Client: A phenylalanine sits on a helix near the end of my target, the capsid maturation protease. What suits the surface around it?

Target: MECLQERVMDFENLFEKTESGKKQYKLKGICVQTNIKNRNGRVYPARVVNPEIQRFIKEELEMNRAVGELNHPEGDPRNNYKNVSHKFTSLVQDGDNWIGEAVVTVGTPNGDLVAGLMDAGVNMGISTRAVGKTKLFEGVKVVQNNFRLISPGDIVSDPSAPDAYLQNLMENKEWAWEHGVLVEREVEVRTEVNRLARTGGLKDQKALTELFQHLIKLRNTDRS

Starting minibinder: MTLEEVFNKKLEVRKSGDATEGIKLMIEIAKSDFSMKKKLRQIQKILELLEDVVFTDENIKLMNELNEVVQKEFSFEFQIVFLYMIENL

This is the structural model for those sequences.
């Protein structure tokens, strides 16, 4: 039995007010994708996965036991209530996608941490936690009939390109952000954008337009 | 426009693989009243959905329109971040 962890996408951070006027923190995202080759080289066949998700809905979600954690638990795939940050309220099929909705468990240590992260605008990844076996078929790992879902999605770190880039600039070159100019960097970044910014090649809108058109052309060439 | 509306539209783009609809959605996001970080995050995620697509001439035209909106609506520093996203996606 393997621990199966599959990062599909980020949670969408949703803020609602209850009828009592309290702020409610909600998360929504694709938890499971079936019948496609995922980024880890695994396929989750719908004929295997869908019956288990239906069981999970009846036995865990409807029983108010479907939870997710802040980070994956180490070494043990079982839920640890000390690490719970959110409770799933919905898991709905839309074609090959299983879409989960969860409420943050405000009042718990990790629920309060996640609420704080959401208020600060931190992007958080979603990663399914399950157990099962895989078999190799024609270069693809195919999930087998003993698949068992444990959490539709734990919160995992997912440094996005914009946030990672901005944080890197702020940590190493606070001056660049304060003046709105990308003049110096400590980070070893080997991109044309960073090279031109360091040499003063990105001074006006014309330079930005020319670079954009060049990058789009290169992108298409690399893919044709 | 809400984040839930964007999520639903991203899901349709993911299902269809339709670059035209994906780029139009990015243009809508760029024009929206979302914060700059939210705009860039959502645009980056749509670009990831399109990472393997060869852009047609019409897609390139729409991408140029997106860049014009970015230059109009975004601060200079976030225009640089947008170029970084294009280079690395």
């Amino acid at each position: 039995m393997e621990c199966l962890q599959e990062r599909v996408m980020d949670f969408e951070n949703l803020f609602e007010k209850t009828e009592s006027g309290k702020k409610q923190y909600k998360l929504k995202g694709i938890c499971v994708q079936t019948n496609i080759k995922n980024r880890n080289g695994r396929v989750y066949p719908a004929r295997v996965v869908n019956p288990e998700i239906q069981r999970f809905i009846k036995e865990e979600l409807e029983m108010n036991r479907a939870v997710g954690e802040l980070n994956h638990p180490e070494g043990d795939p079982r839920n640890n209530y000390k690490n719970v940050s959110h409770k799933f309220t919905s898991l709905v099929q839309d074609g090959d996608n299983w879409i989960g909705e969860a409420v943050v468990t405000v009042g718990t240590p990790n629920g309060d941490l996640v609420a704080g992260l959401m208020d600060a605008g931190v992007n958080m990844g979603i990663s399914t936690r399950a157990v099962g076996k895989t078999k190799l078929f024609e270069g693809v790992k195919v999930v087998q009939n003993n698949f068992r879902l444990i959490s539709p999605g734990d919160i995992v770190s997912d440094p996005s390109a914009p946030d990672a880039y901005l944080q890197n600039l702020m940590e190493n070159k606070e001056w660049a952000w304060e003046h709105g100019v990308l003049v110096e960097r400590e980070v070893e970044v080997r991109t044309e954008v960073n090279r031109l910014a360091r040499t003063g090649g990105l001074k006006d809108q014309k330079a930005l337009t020319e670079l954009f058109q060049h990058l789009i052309k290169l992108r298409n060439t690399d893919r044709s | 426009m809400t984040l839930e509306e964007v999520f639903n539209k991203k899901l349709e783009v993911r299902k269809s693989g339709d670059a035209t609809e994906g780029i139009k959605l990015m243009i809508e996001i760029a024009k929206s009243d979302f914060s700059m970080k939210k705009k860039l995050r959502q645009i980056q995620k749509i670009l990831e959905l399109l990472e393997d697509v060869v852009f047609t001439d019409e897609n390139i035209k729409l991408m140029n329109e997106l860049n014009e909106v970015v230059q109009k609506e975004f601060s200079f520093e976030f225009q640089i971040v947008f170029l970084y996203m294009i280079e690395n996606l």

Consultant: That is target F212. All structures and binding outcomes here are computed predictions, not measurements.

Client: The starting binder has no reliable pose, so no contacts to go by. Where does the K45R, N64W, M85K variant land relative to it?

Consultant: On par, as predicted affinity goes, and still without a pose. The start remains the parent sequence, which receives the next swaps.

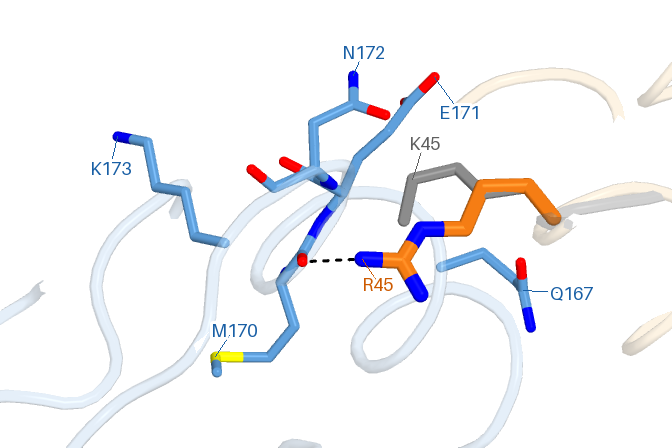
Binder K45R, old side chain gray and new orange, with target Q167, M170 and E171 in blue. Throughout, dashed lines are the polar contacts of just the one model drawn; a bond that most other predictions lack is treated as absent in the text.

Client: Does the K37M, E77A, M85R variant lose affinity?

Consultant: Yes, predicted affinity is lost. Neither design docks convincingly, so contacts cannot say why.

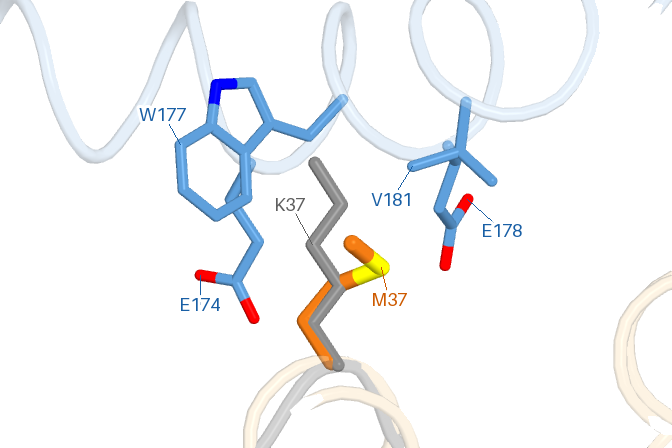
Binder K37M with target E174, W177 and E178.

Client: Could L3K, N64D, Y84Q and M85I weaken the interaction?

Consultant: Unlikely; they are predicted to strengthen it, and all join the parent sequence. A pose emerges: binder Q84 rests against target V193 and hydrogen-bonds to target N194, while binder D64 grazes target F212 and Q213. Glutamine may suit that partly polar spot, though no swap is isolated.

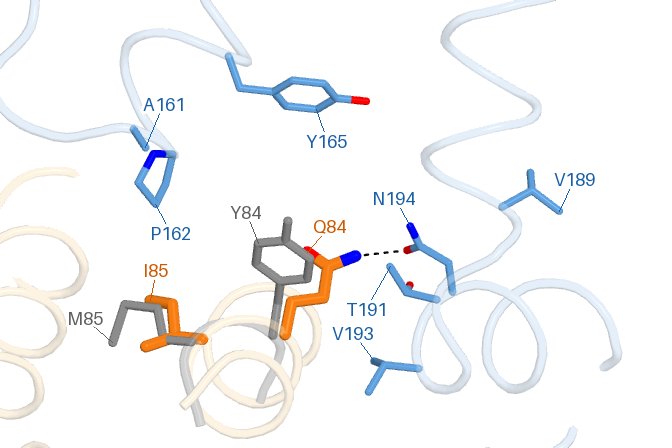
Binder Y84Q and M85I with target Y165, V193 and N194.

Client: Binder Q71 contacts target Q205 and hydrogen-bonds to target T209. Where does the K37T, D64N, Q71L variant land?

Consultant: On par in the predictions, so the parent sequence stays. In a shifted pose, binder T37 meets target M170, and the leucine meets target Q205 and L208. New packing may offset the lost T209 bond.

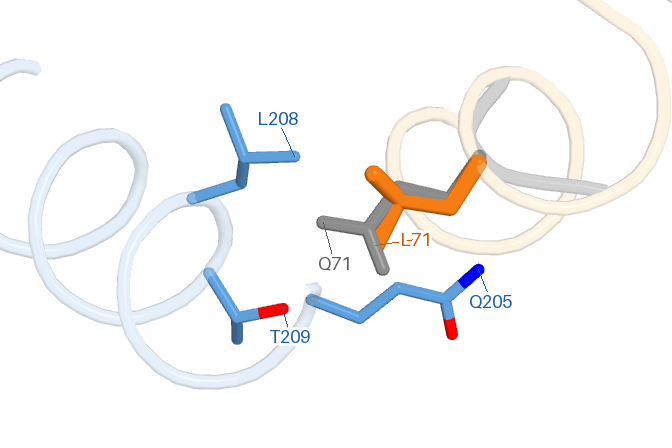
Binder Q71L with target Q205, L208 and T209.

Client: Binder M63 lies against target F212, and binder I60 brushes target I216. Does the R41L, I60N, M63F, Q71L variant lose affinity?

Consultant: Yes, predicted affinity falls sharply, and no reliable pose remains. Q71L was tolerated earlier, so suspicion falls on the others, perhaps a rigid ring crowding target F212.

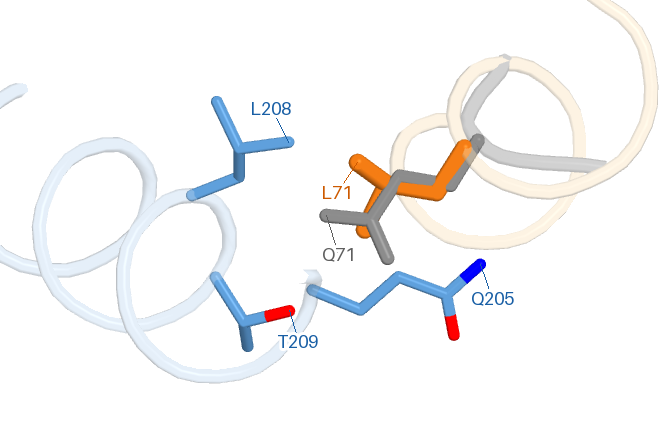
Binder Q71L with target Q205, L208 and T209.

Client: Binder L83 nestles against target V193 and F212, and binder I80 skims target A197. Could R41Y, Q71H, I80M and L83W weaken the interaction?

Consultant: Yes, they are expected to weaken it greatly. The pose becomes uncertain; tryptophan may overfill the leucine's space, among other possible causes.

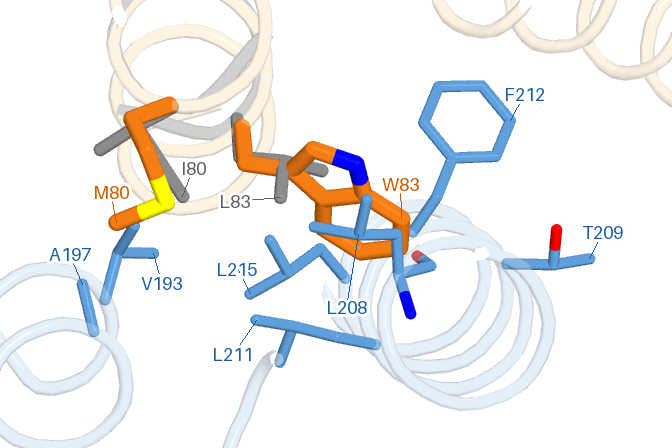
Binder L83W and I80M with target V193, A197, L208 and F212.

Client: Binder E87 hydrogen-bonds to the backbone of target E192 and V193. Where does the D33E, Q71I, Q84M, E87L variant land?

Consultant: Below the parent sequence in predicted binding, with no settled pose. The replacements at binder 71, 84 and 87 give up side-chain hydrogen bonds, a plausible cost.

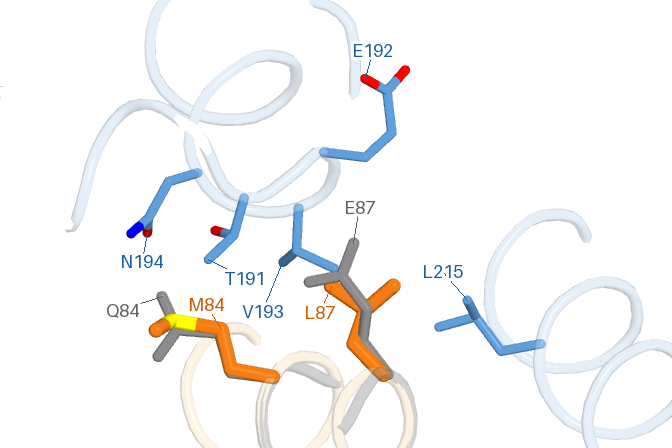
Binder E87L and Q84M with target E192, V193 and N194.

Client: Binder K10 and E58 lack steady partners, while binder Q84 bonds to target N194. Does the K10R, E58D, Q84Y variant lose affinity?

Consultant: Yes, computed affinity drops and docking becomes unreliable. Restoring tyrosine may break that bond, though the other swaps could contribute.

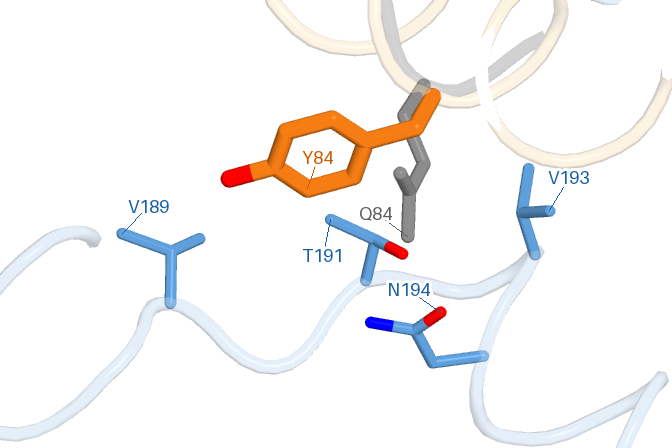
Binder Q84Y with target V193 and N194.

Client: Could Q71L, Q84Y and E87Q, replacing those same hydrogen-bonding side chains, weaken the interaction?

Consultant: Yes, weaker binding is predicted, without a clear pose. Tyrosine is again suspect, and neutral glutamine may hold the target's backbone amides less well than glutamate.

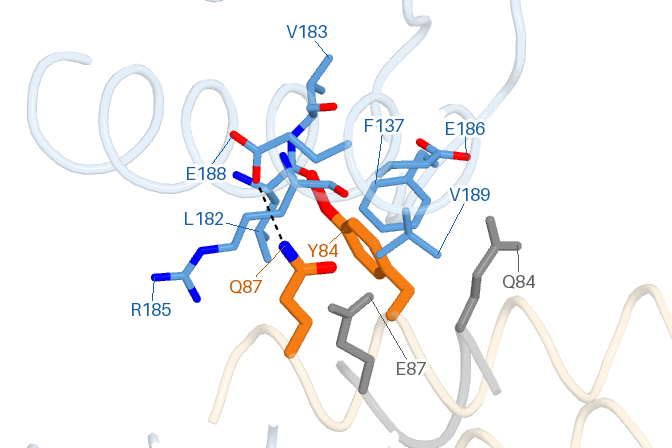
Binder E87Q and Q84Y with target R185, E186 and E188.

Client: Binder F76 leans on target L208. Where does the K10R, Q71L, F76H variant land?

Consultant: Above the parent sequence in predicted binding, and it takes over. Binder H76 hydrogen-bonds to the backbone of target L202, binder L71 covers target L208, and binder R10 has no steady partner. Histidine may add a polar anchor while leucine takes up the packing.

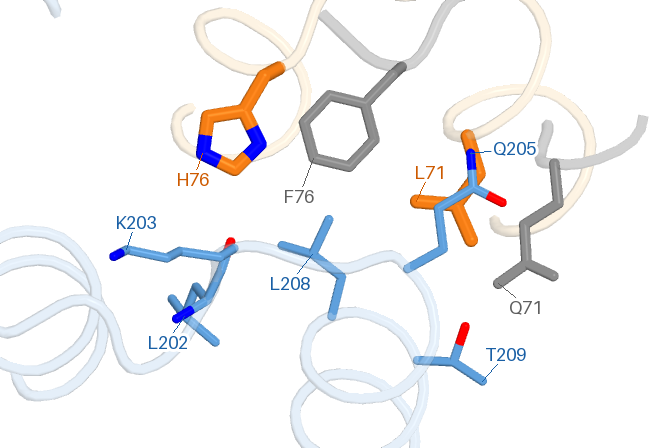
Binder Q71L and F76H with target L202, Q205 and L208.

Client: Binder N88 grazes target T191, and binder L89 grazes target R219 and R223. Does the L49I, N88D, L89F variant lose affinity?

Consultant: No, it gains predicted affinity and becomes the parent sequence. Binder D88 hydrogen-bonds to target Y165, and binder F89 lies along target R219, its backbone bonding to target R223. Binder I49 only brushes target D10, but binder L11 now reaches target I30, so a broader interface may explain the gain.

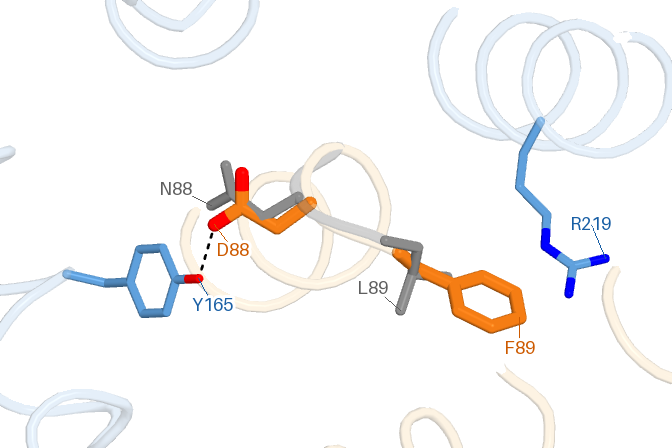
Binder L89F and N88D with target Y165 and R219.

Client: Binder R10 now forms salt bridges with target D10 and E12, and the backbone of binder L50 bonds to target R219. Could R10M, L50Y and M63R weaken the interaction?

Consultant: Yes, a large loss is predicted, with no dependable pose. Methionine cannot pair with those acids, and arginine probably suits target F212 poorly.

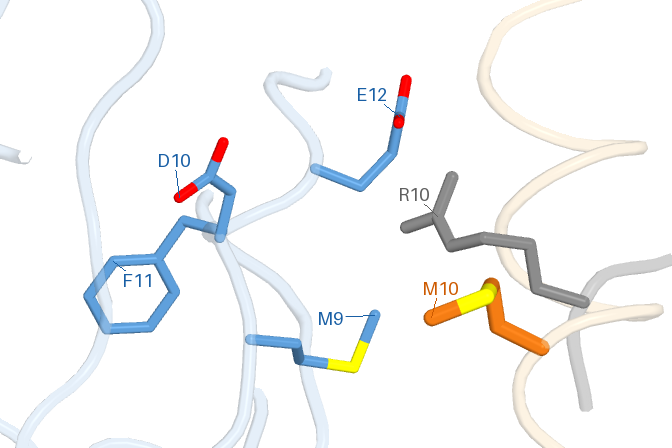
Binder R10M with target D10 and E12.

Client: Binder K45 pairs with target E12, binder E48 with target R39, and the backbone of binder F55 with target N220. Where does the K45E, E48V, F55N variant land?

Consultant: Far below the parent sequence, by prediction. The pose shifts, binder 45 and 48 disengage, and its first helix loses contacts. Placing glutamate near target E12 likely turns attraction into repulsion.

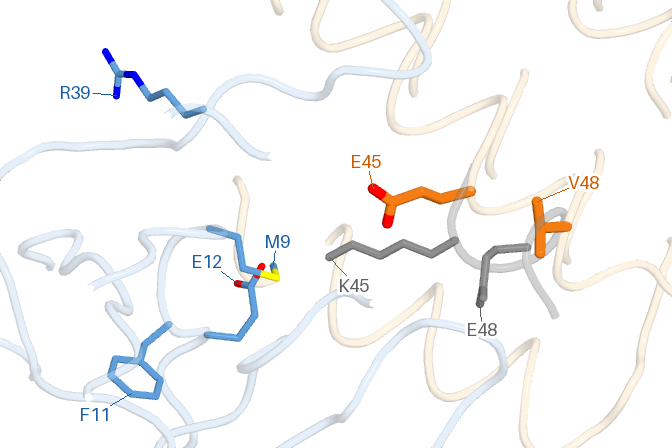
Binder K45E and E48V with target M9, E12 and R39.

Client: Binder L11 sits against target I30 and I99, and binder F78 against target L166. Does the L11P, F78V variant lose affinity?

Consultant: Yes, modelled affinity is lost. The binder moves, and neither new residue holds contact. Proline probably distorts the first helix, and valine may be too short.

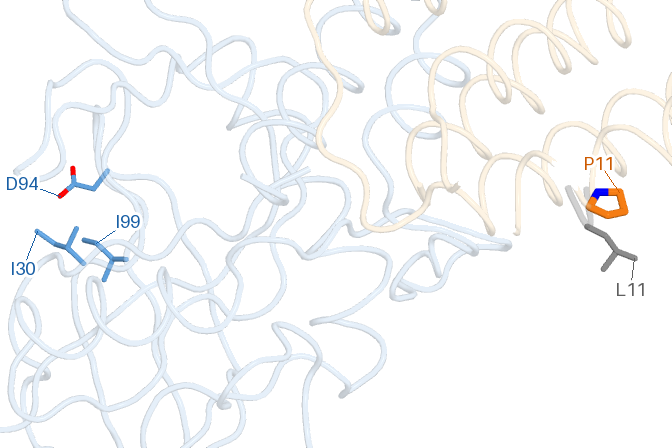
Binder L11P with target I30, D94 and I99.

Client: Binder R41 forms a salt bridge with target D158. Could R41M, E48Q, V53W and M63Y weaken the interaction?

Consultant: Yes, severe weakening is predicted. Binder M41 touches target N123 and P162, and both new aromatics reach target I216, but the salt bridges from binder 41 and 48 vanish. Extra packing apparently cannot replace them.

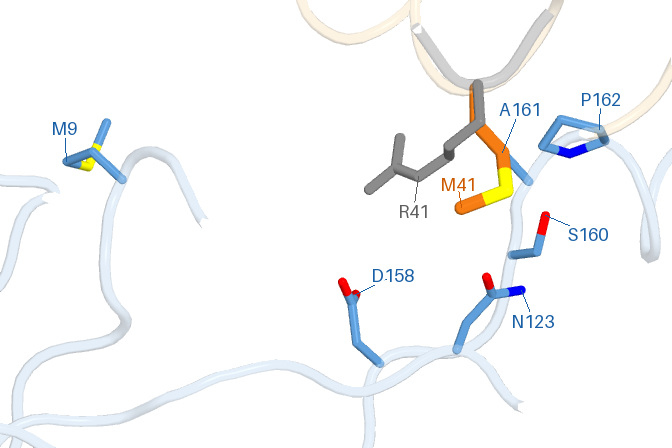
Binder R41M with target N123, D158 and P162.

Client: Binder K45 also bonds to the backbone of target F11, and binder V81 contacts target Y165 and L166. Where does the K45V, V81L variant land?

Consultant: Below the parent sequence in predicted affinity. The pose shifts, binder V45 has no steady partner, and binder L81 meets target M170 instead. Losing the lysine may again loosen the binder.

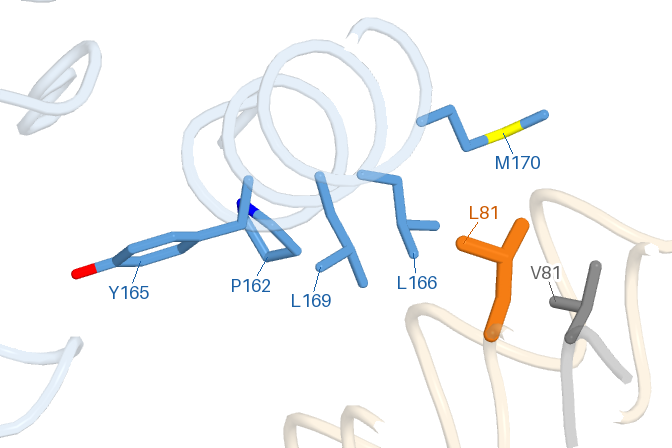
Binder V81L with target Y165, L166 and M170.

Client: Binder I29 makes no steady contact, while binder F89 rests on target R219. Does the I29V, F89D variant lose affinity?

Consultant: No, it gains predicted affinity, and both swaps enter the parent sequence. Binder D89 forms salt bridges with target R219 and R223. Since binder V29 stays out of contact, charge pairing is the likelier cause.

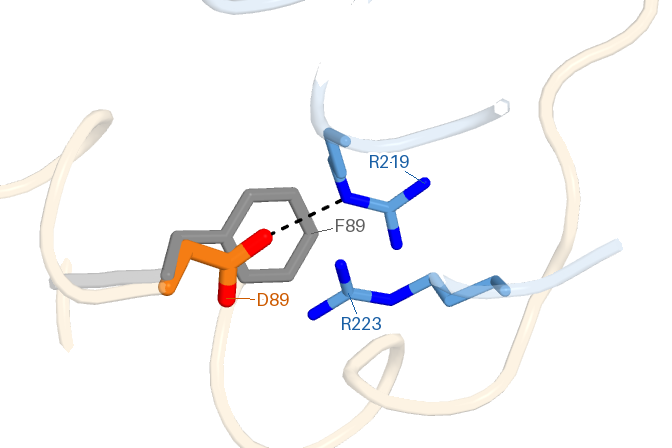
Binder F89D with target R219 and R223.

Client: Binder R14 pairs with target D10, and binder Q44 bonds to the backbone of target S160. Could R14H, Q44V, D64Q and D89Q weaken the interaction?

Consultant: Yes, a steep decline is predicted. The pose shifts, binder H14 disengages, binder V44 loses the hydrogen bond, and binder Q89 touches the target arginines without salt bridges. These polar losses probably add up.

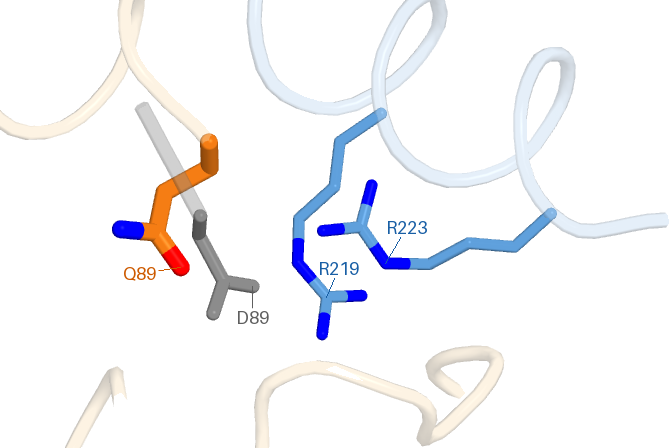
Binder D89Q with target R219 and R223.

Client: Which design comes out best overall?

Consultant: The one carrying L3K, K10R, I29V, L49I, N64D, Q71L, F76H, Y84Q, M85I, N88D and L89D. It is predicted to bind far better than the start, with a confidently modelled interface.

Best sequence: MTKEEVFNKRLEVRKSGDATEGIKLMIEVAKSDFSMKKKLRQIQKILEILEDVVFTDENIKLMDELNEVVLKEFSHEFQIVFLQIIEDD

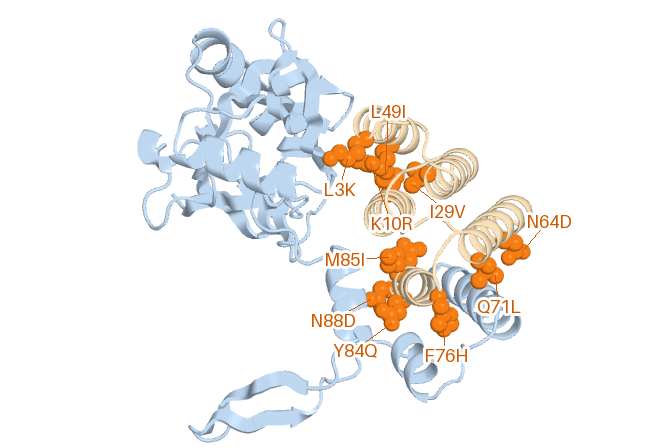
The whole complex, target pale blue and binder pale orange, with side chains that differ from the start as orange spheres.

Client: What does this target want from a binder?

Consultant: The predictions favor a hydrophobic centre of moderately sized side chains: binder M63, L83 and I86 around target F212, binder L71 on target L208, and binder V81 on target Y165 and L166. Binder L11 covers a separate patch at target I30 and I99.

They also favor matched charges: positive binder residues 10, 14, 41 and 45 facing target D10, E12 and D158, and an acid at binder 89 facing target R219 and R223. Binder H76, E87 and D88 supply hydrogen bonds, and glutamine is favored at binder 84.

They disfavor removing those charges, proline in the first helix, and bulky aromatics at binder 63, 83 or 84. Because the swaps came in groups, each single-position preference remains an inference.